# Recognition of a bacterial GRAM domain protein by a helical minibinder

The target was a bacterial GRAM domain-containing protein, possibly represented here by a single domain. Its site combined strands bearing polar and hydrophobic side chains with loops rich in phenylalanine, leucine and methionine. The binder was a 90-residue, four-helix protein.

Target sequence: MKHEMLPDEKVIDTWTILYETPKGGKYNGKLTVTSKRLLYDAKFDVSSKGLIEEALFIKWGSEDFVVIPKDRIKEVEVAKSFFSKKVVLTLDNGSKHTFNYGMLNIDPVANAIMKK

Starting binder sequence: SLKERRTREAIKASAQEILDELKREGKEEYRPLERFLEFLINTDDFDEVGRRWVKSAQRADDRVLALFLQAQSRLQEAEERMEAELAAAN

Predicted structure:
């Protein structure tokens, strides 16, 4: 997926991770965290139709990624349970965006999100 | 406890559904997840389930990792549904 970087923007890291939308949709894709933004690409090249909830076949925003500028993030919460390690972002408009890394370590993802 | 037993049974039932779906399609790339689900269905050692999931996910390429994440999300939903049902019954 092609992305133009903003001036002085640097990529920090990229993960294959689930994205849970404010309205409860779930997507499988790649999260790229930069010095300025979170960029999420919900590609279907790694999924099986038999395991996919209906929403996973619908690109979020057509050709556009989900883009979350870091300066819109009001709160970052790490939530850990047996089956899921996830980070919940509350934006300044109140919407909650969740990245779920299964049982893998979410801390590097959370740290990258909080890094400037 | 009885609540833990009921919840684990719901997780295993969900795991069986996923396993049946994977076997119906029969793709070779599903074998690691099929093996994990077969272990989950047949064990009472849920700490070992966690260790095996992490080990499998850490060795996985992006395609297999995505499958493990999707399966985990579905198992978590089954757990949450059962816990909500048990809470409502009280």
């Amino acid at each position: 997926m092609k992305h133009e970087m903003l001036p002085d923007e640097k990529v920090i890291d990229t993960w294959t991770i689930l994205y849970e939308t404010p309205k409860g949709g779930k997507y499988n894709g790649k999260l790229t965290v930069t010095s300025k933004r979170l960029l999420y690409d919900a590609k279907f090249d790694v999924s099986s139709k038999g395991l996919i909830e209906e929403a996973l076949f619908i690109k979020w925003g057509s050709e556009d990624f989900v883009v979350i500028p870091k300066d819109r993030i009001k709160e970052v919460e790490v939530a850990k349970s047996f089956f899921s390690k996830k980070v919940v972002l509350t934006l300044d408009n109140g919407s909650k965006h969740t990245f779920n890394y299964g049982m893998l370590n979410i801390d590097p993802v959370a740290n990258a999100i909080m890094k400037k | 406890s009885l609540k833990e037993r009921r919840t684990r049974e719901a997780i295993k039932a969900s795991a069986q559904e996923i396993l049946d779906e994977l076997k119906r399609e029969g793709k070779e790339e599903y074998r690691p997840l099929e093996r994990f689900l077969e272990f989950l269905i047949n064990t009472d050692d849920f700490d070992e389930v966690g260790r095996r999931w992490v080990k499998s996910a850490q060795r996985a390429d992006d395609r297999v990792l995505a499958l493990f994440l999707q399966a985990q999300s579905r198992l978590q939903e089954a757990e949450e549904r059962m816990e909500a049902e048990l809470a409502a019954a009280n």

All structures and binding outcomes were computational estimates, and none was measured. Each mutant was compared with the baseline, the best design up to that point. Replacements always refer to the binder.

## 1. G50F, A57I, A66Y and Q70L

In helix 3, Gly50 grazed target Phe82 and Met103, and Ala57 packed against target Leu104. In helix 4, the Ala66 backbone and Gln70 hydrogen-bonded to target Asn28.

The predicted effect was strongly negative, and no reliable binding pose emerged. Enlarging three small residues while removing a polar side chain may have spoiled the fit, though no single cause could be identified.

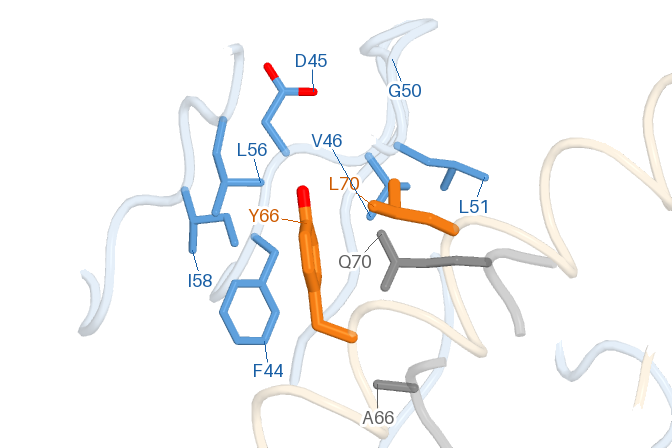
Q70L and A66Y near target Phe44, Val46 and Leu51, with old side chains in gray, new ones in orange and target residues in blue. Dashes in these pictures mark polar contacts in a single prediction; a bond that most other predictions lack is treated as absent in the text.

## 2. V54Y

Val54, in helix 3 of the starting design, rested against target Met103.

Predicted affinity decreased sharply. The tyrosine lay against target Leu104 instead, and the binder shifted, separating its Trp53 from target Gly102 and its Leu69 from target Tyr101. The ring was probably too large for a space suited to valine.

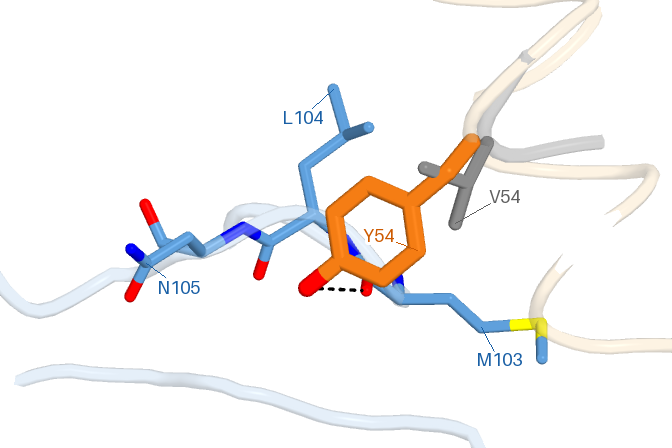
V54Y beside target Met103, Leu104 and Asn105.

## 3. L2R, F39L and G50A

Leu2 in helix 1 and Phe39 in helix 2 had no stable target contacts, while Gly50 only brushed target Phe82 and Met103.

This mutant was predicted to bind more tightly and became the baseline. Ala50 packed against target Phe82, while Arg2 and Leu39 stayed uninvolved. Binder Leu22, Glu25 and Tyr30 reached target Ile52, although Trp53 and Val54 lost some packing on the target's 102–104 segment. Alanine's methyl group may have filled a gap and steadied the helix, but its contribution was not isolated.

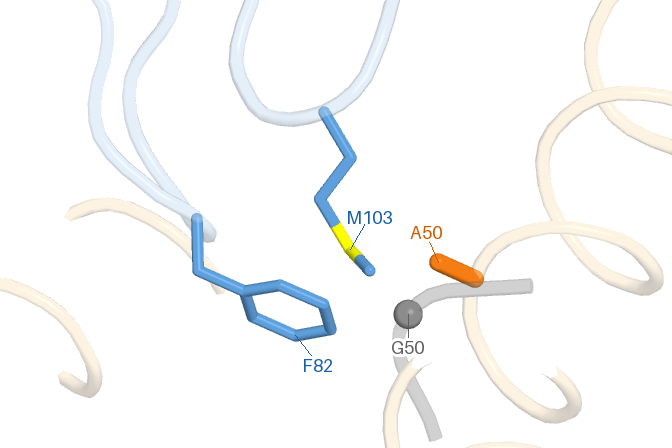
G50A beside target Phe82 and Met103.

## 4. L33M, A50S, L67S and Q72E

Leu33 and Leu67 lightly touched target Leu51, the latter also Ile52, and Ala50 met target Phe82. Gln72 lay against target Gly102 and Met103, hydrogen-bonding to the methionine's backbone.

The predicted effect was negative. Ser50 and Glu72 kept their predecessors' contacts, but Met33 and Ser67 had no stable ones, and the newly gained packing on target Ile52 disappeared. More polar side chains beside hydrophobic loops were a plausible cost.

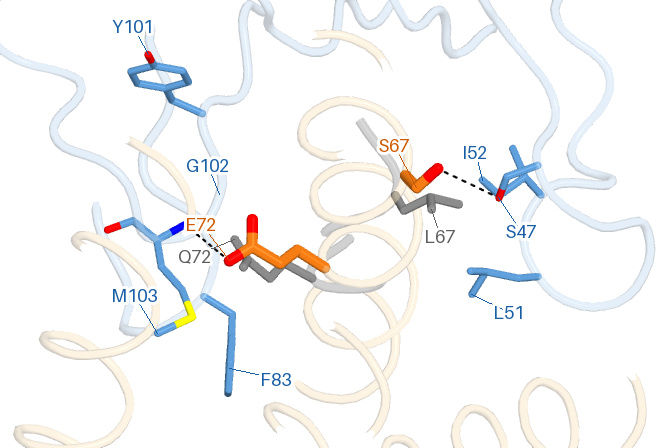
Q72E and L67S with target Leu51, Ile52, Gly102 and Met103.

## 5. E21V, L69V, Q70M and L75E

Glu21 grazed target Leu51, and Leu69 packed across target Thr16, Ile17, Leu18 and Tyr101. Gln70 contacted target Val46 and hydrogen-bonded to the Leu51 backbone, while Leu75 met target Phe83.

Predicted affinity fell steeply, with no dependable pose. Shortening a central leucine, removing an amide and placing a charge beside a phenylalanine could each have contributed.

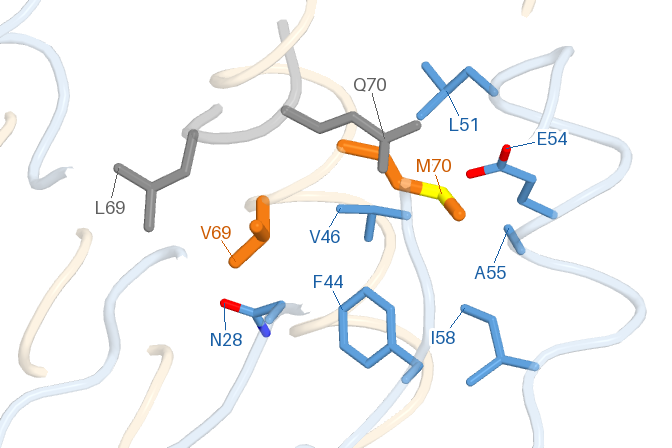
Q70M and L69V near target Asn28, Val46 and Leu51.

## 6. F46A, A66E and E77L

Phe46 packed against target Phe82, Ala66 sat against target Asn28 and Phe44, and Glu77 formed a salt bridge with target Lys26.

The mutant was predicted to bind far more weakly. Ala46 still touched target Phe82, and Glu66 gained a salt bridge to target Lys43, but Leu77 lost its partner. Hydrogen bonds from binder Asp62, Gln70 and Ser73 also vanished. One new ion pair apparently could not offset a smaller hydrophobic surface and a disrupted polar network.

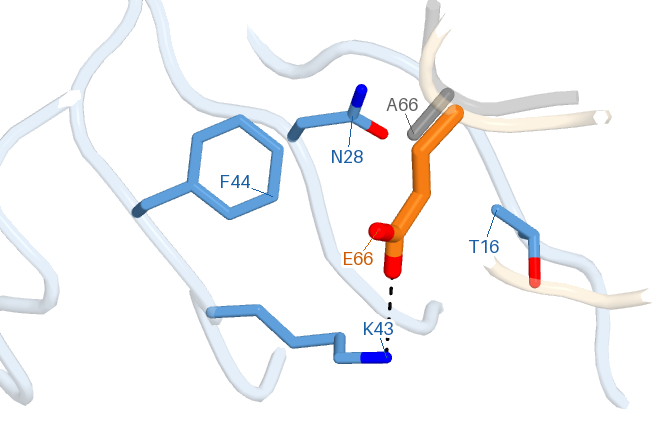
A66E among target Thr16, Asn28, Lys43 and Phe44.

## 7. E79Y

Glu79, in helix 4, made only glancing contact with target Phe83.

Predicted affinity increased, and Tyr79 was carried forward. The tyrosine itself made no stable target contact. Elsewhere, binder Trp53 regained target Leu104 and Gln76 hydrogen-bonded to the target Phe83 backbone, while packing on target Ile52 and Gln70's bond to target Leu51 were lost. Removing a charge near the aromatic loop may have helped, but the contacts offered no clear explanation.

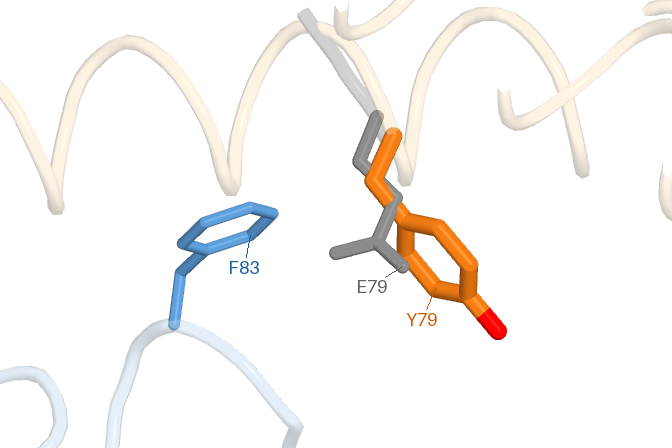
E79Y near target Phe83.

## 8. E25D, F46L, L67M and Q76E

Glu25 and Leu67 lacked stable contacts in this baseline, and Phe46 met target Phe82. Gln76 packed on target Phe83 and Ser84 and hydrogen-bonded to Ser81 and the Phe83 backbone.

A large decrease in affinity was predicted. Leu46 retained target Phe82 and Met67 reached target Leu56, but Glu76 only skimmed its loop. Glutamate lacks glutamine's hydrogen-bond donor, making Q76E the leading suspect among the four.

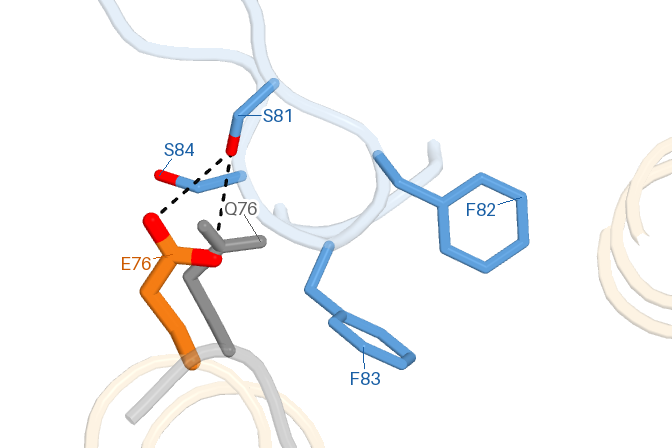
Q76E beside target Ser81, Phe82, Phe83 and Ser84.

## 9. A71L

Ala71, in helix 4, had no lasting contact with the target.

Predicted affinity was essentially unchanged, and the baseline was retained. Binder Leu71 and Gln70 both packed against target Leu56, so added hydrophobic contact at this edge seemed to contribute little.

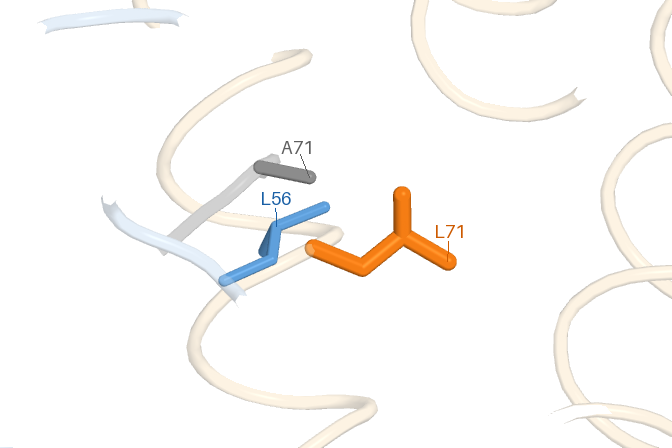
A71L beside target Leu56.

## 10. R63K, L65I and L75A

Arg63 brushed target Asp45 and Ser47, Leu65 rested on target Thr16, and Leu75 on target Phe83.

The predicted effect was neutral, so the replacements were not kept. Lys63 met target Val46, and Ile65 and Ala75 preserved the old contacts. In a shifted pose, binder Ile11 and Leu40 took up target Phe82 as Ala50 released it, while Trp53 and Gln76 each lost an interaction. Gains and losses probably balanced.

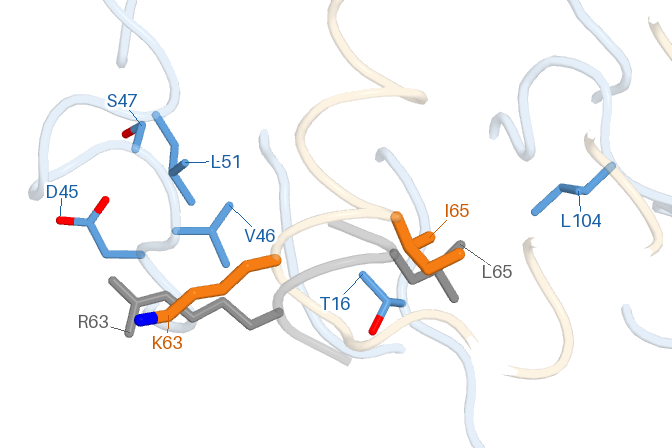
R63K and L65I near target Thr16, Asp45, Val46 and Ser47.

## 11. I11F, A66L, Q70Y and L75F

Ile11 and Leu75 both packed against target Phe83. Ala66 and Gln70 hydrogen-bonded to target Asn28, and Gln70 also to the target Glu53 backbone.

The predicted effect was severely negative, and the binder could not be placed with confidence. All four side chains had grown, suggesting overcrowding.

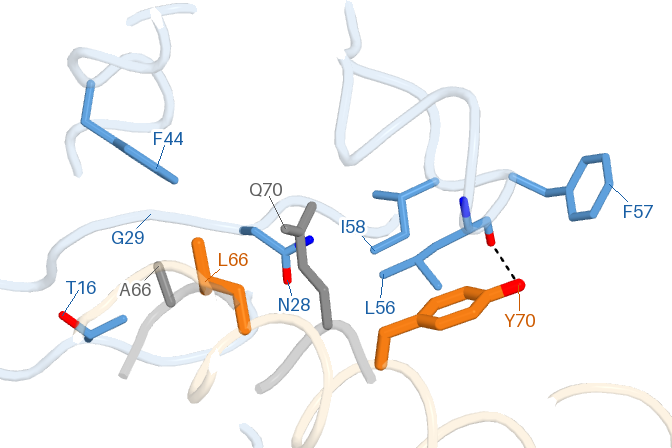
Q70Y and A66L near target Thr16, Asn28 and Phe44.

## 12. I18Y, R63K, A66I and S73D

Ile18 had no stable contact, and Arg63 grazed target Asp45 and Ser47. Ala66 hydrogen-bonded through its backbone to target Asn28, and Ser73 bonded to target Lys26.

This mutant was predicted to bind much more weakly. The pose moved, and Ile66 packed against target Thr16, Asn28 and Phe44 without the backbone bond. Asp73 paired with target Lys26 but approached the like-charged Glu20. Crowding and repulsion were likelier causes than R63K, which had been tolerated in mutant 10.

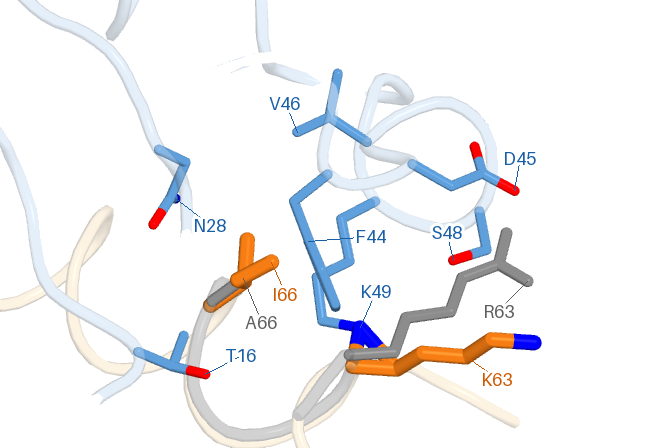
A66I and R63K near target Thr16, Asn28, Phe44 and Asp45.

## 13. E21M, F36L, L40M and A66S

Glu21 skimmed target Leu51 and Ile52. In helix 2, Phe36 met target Met103 and Leu40 met target Phe83, while in helix 4 Ala66 adjoined target Asn28.

Predicted affinity decreased. Met21 and Met40 kept similar contacts, and Ser66 added a hydrogen bond to target Asn28. However, Leu36 lost target Met103 and binder Trp53 lost target Leu104. Looser packing on that loop may have outweighed the extra bond.

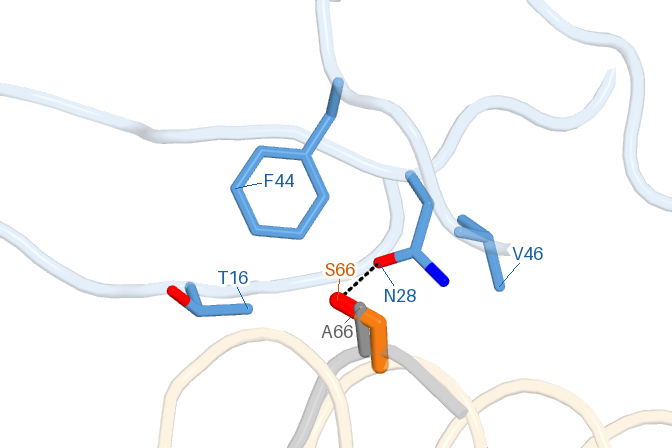
A66S among target Thr16, Asn28, Phe44 and Val46.

## 14. Y30L

Tyr30, in helix 2, only just reached target Leu51.

No appreciable change in affinity was predicted, and the tyrosine stayed. Leu30 packed against target Ala55, and binder Arg63, Ala66 and Leu67 gained contacts with target Ile58, Trp60 and Ala55, respectively. This region seemed able to rearrange with little consequence.

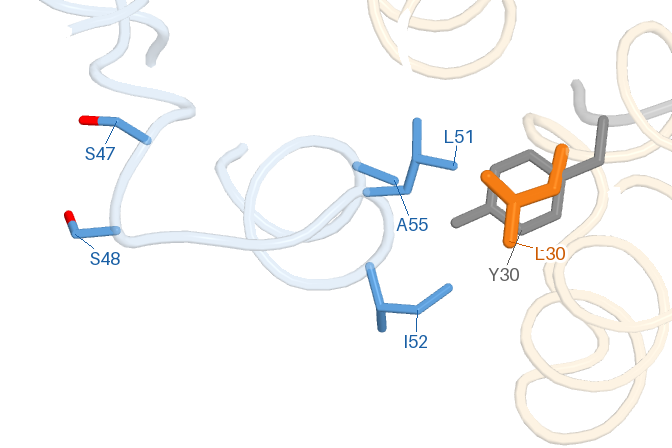
Y30L near target Leu51, Ile52 and Ala55.

## 15. E21M

Glu21, in helix 1, lay at the fringe of target Leu51 and Ile52.

The mutant was predicted to bind about as well as the baseline, which it did not displace. Met21 packed against target Ile52 without evident benefit. This suggested that the other replacements had caused mutant 13's decline.

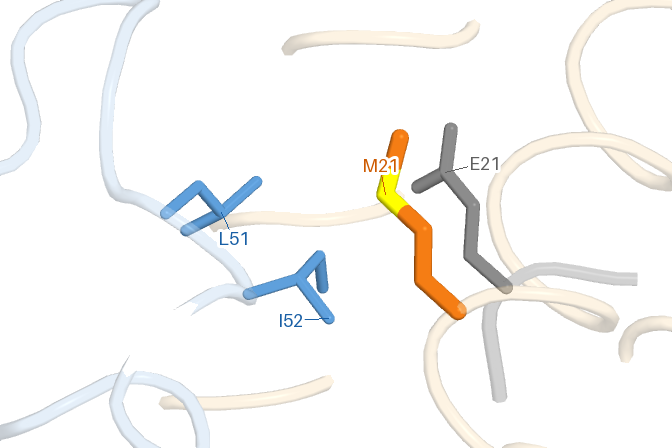
E21M beside target Leu51 and Ile52.

## 16. E34I, F36E, Q72S and R81E

Glu34 and Arg81 had no stable contacts, and Phe36 touched target Met103. Gln72 packed on target Phe83 and Met103 and hydrogen-bonded to the Met103 backbone.

The predicted effect was positive, and all four replacements entered the baseline. Only Ser72 among them steadily engaged the target, bonding to the Phe83 backbone. Binder Val54 regained target Met103, while Trp53 lost target Leu104. The shorter serine may have let the loops settle better, though it was not tested alone. Phe36's contact was evidently dispensable here.

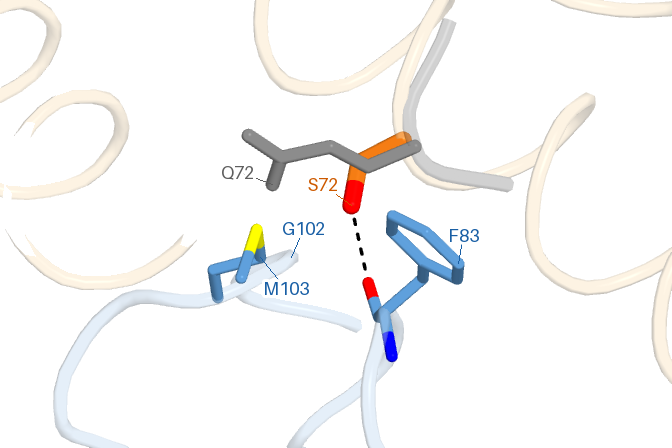
Q72S beside target Phe83, Gly102 and Met103.

## 17. S72Q, S73D and Y79Q

Ser72 hydrogen-bonded to the target Phe83 backbone and Ser73 to target Lys26, while Tyr79 had no stable partner.

The mutant was predicted to bind more weakly. Gln72 returned to target Gly102 and Met103, Gln79 grazed target Phe83, and binder Gln76 lost its backbone bond to that phenylalanine. Asp73 again paired with target Lys26 close to Glu20. Repulsion and a looser hold on the Phe83 loop could both have mattered.

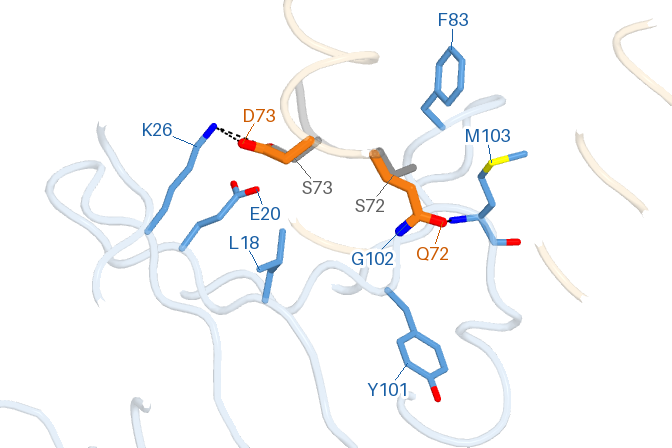
S72Q and S73D with target Glu20, Lys26, Phe83 and Met103.

## What the target asked of a binder

Mutant 16 was the best design, with a confidently modelled interface and far higher predicted affinity than the starting binder. It carried L2R, E34I, F36E, F39L, G50A, Q72S, E79Y and R81E.

Final binder sequence: SRKERRTREAIKASAQEILDELKREGKEEYRPLIRELELLINTDDFDEVARRWVKSAQRADDRVLALFLQASSRLQEAYEEMEAELAAAN

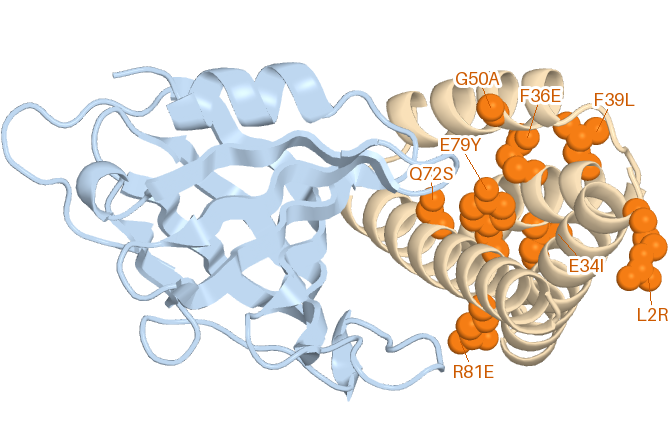
The final complex, with the target in pale blue, the binder in pale orange and side chains differing from the start as orange spheres.

The predictions favored a helix 4 fitted closely to the target's strands. Binder Leu69 covered target Thr16, Ile17, Leu18 and Tyr101, with Leu65 alongside and a small Ala66 against target Asn28. Polar anchors flanked them: binder Asp62 met target Thr16 and Lys30, while Ser73 and Glu77 met target Lys26. Uncharged hydrogen-bonding side chains suited binder positions 70, 72 and 76, the last two holding the target Phe83 backbone.

On the loops, the predictions favored hydrophobic side chains of matched size. Binder Phe46 and Ala50 met target Phe82, Ile11 and Leu75 met target Phe83, and Trp53, Val54 and Ala57 covered target Met103 and Leu104. Tyrosine was preferred to glutamate at binder position 79, whereas extra packing from positions 21, 30 and 71 brought no predicted gain.

The clearest thing to avoid was tyrosine at binder position 54. Enlarging Ala66, replacing Gln70 with hydrophobic residues and placing acids at 73 or 76 also accompanied weaker predicted binding, although always in combination with other replacements.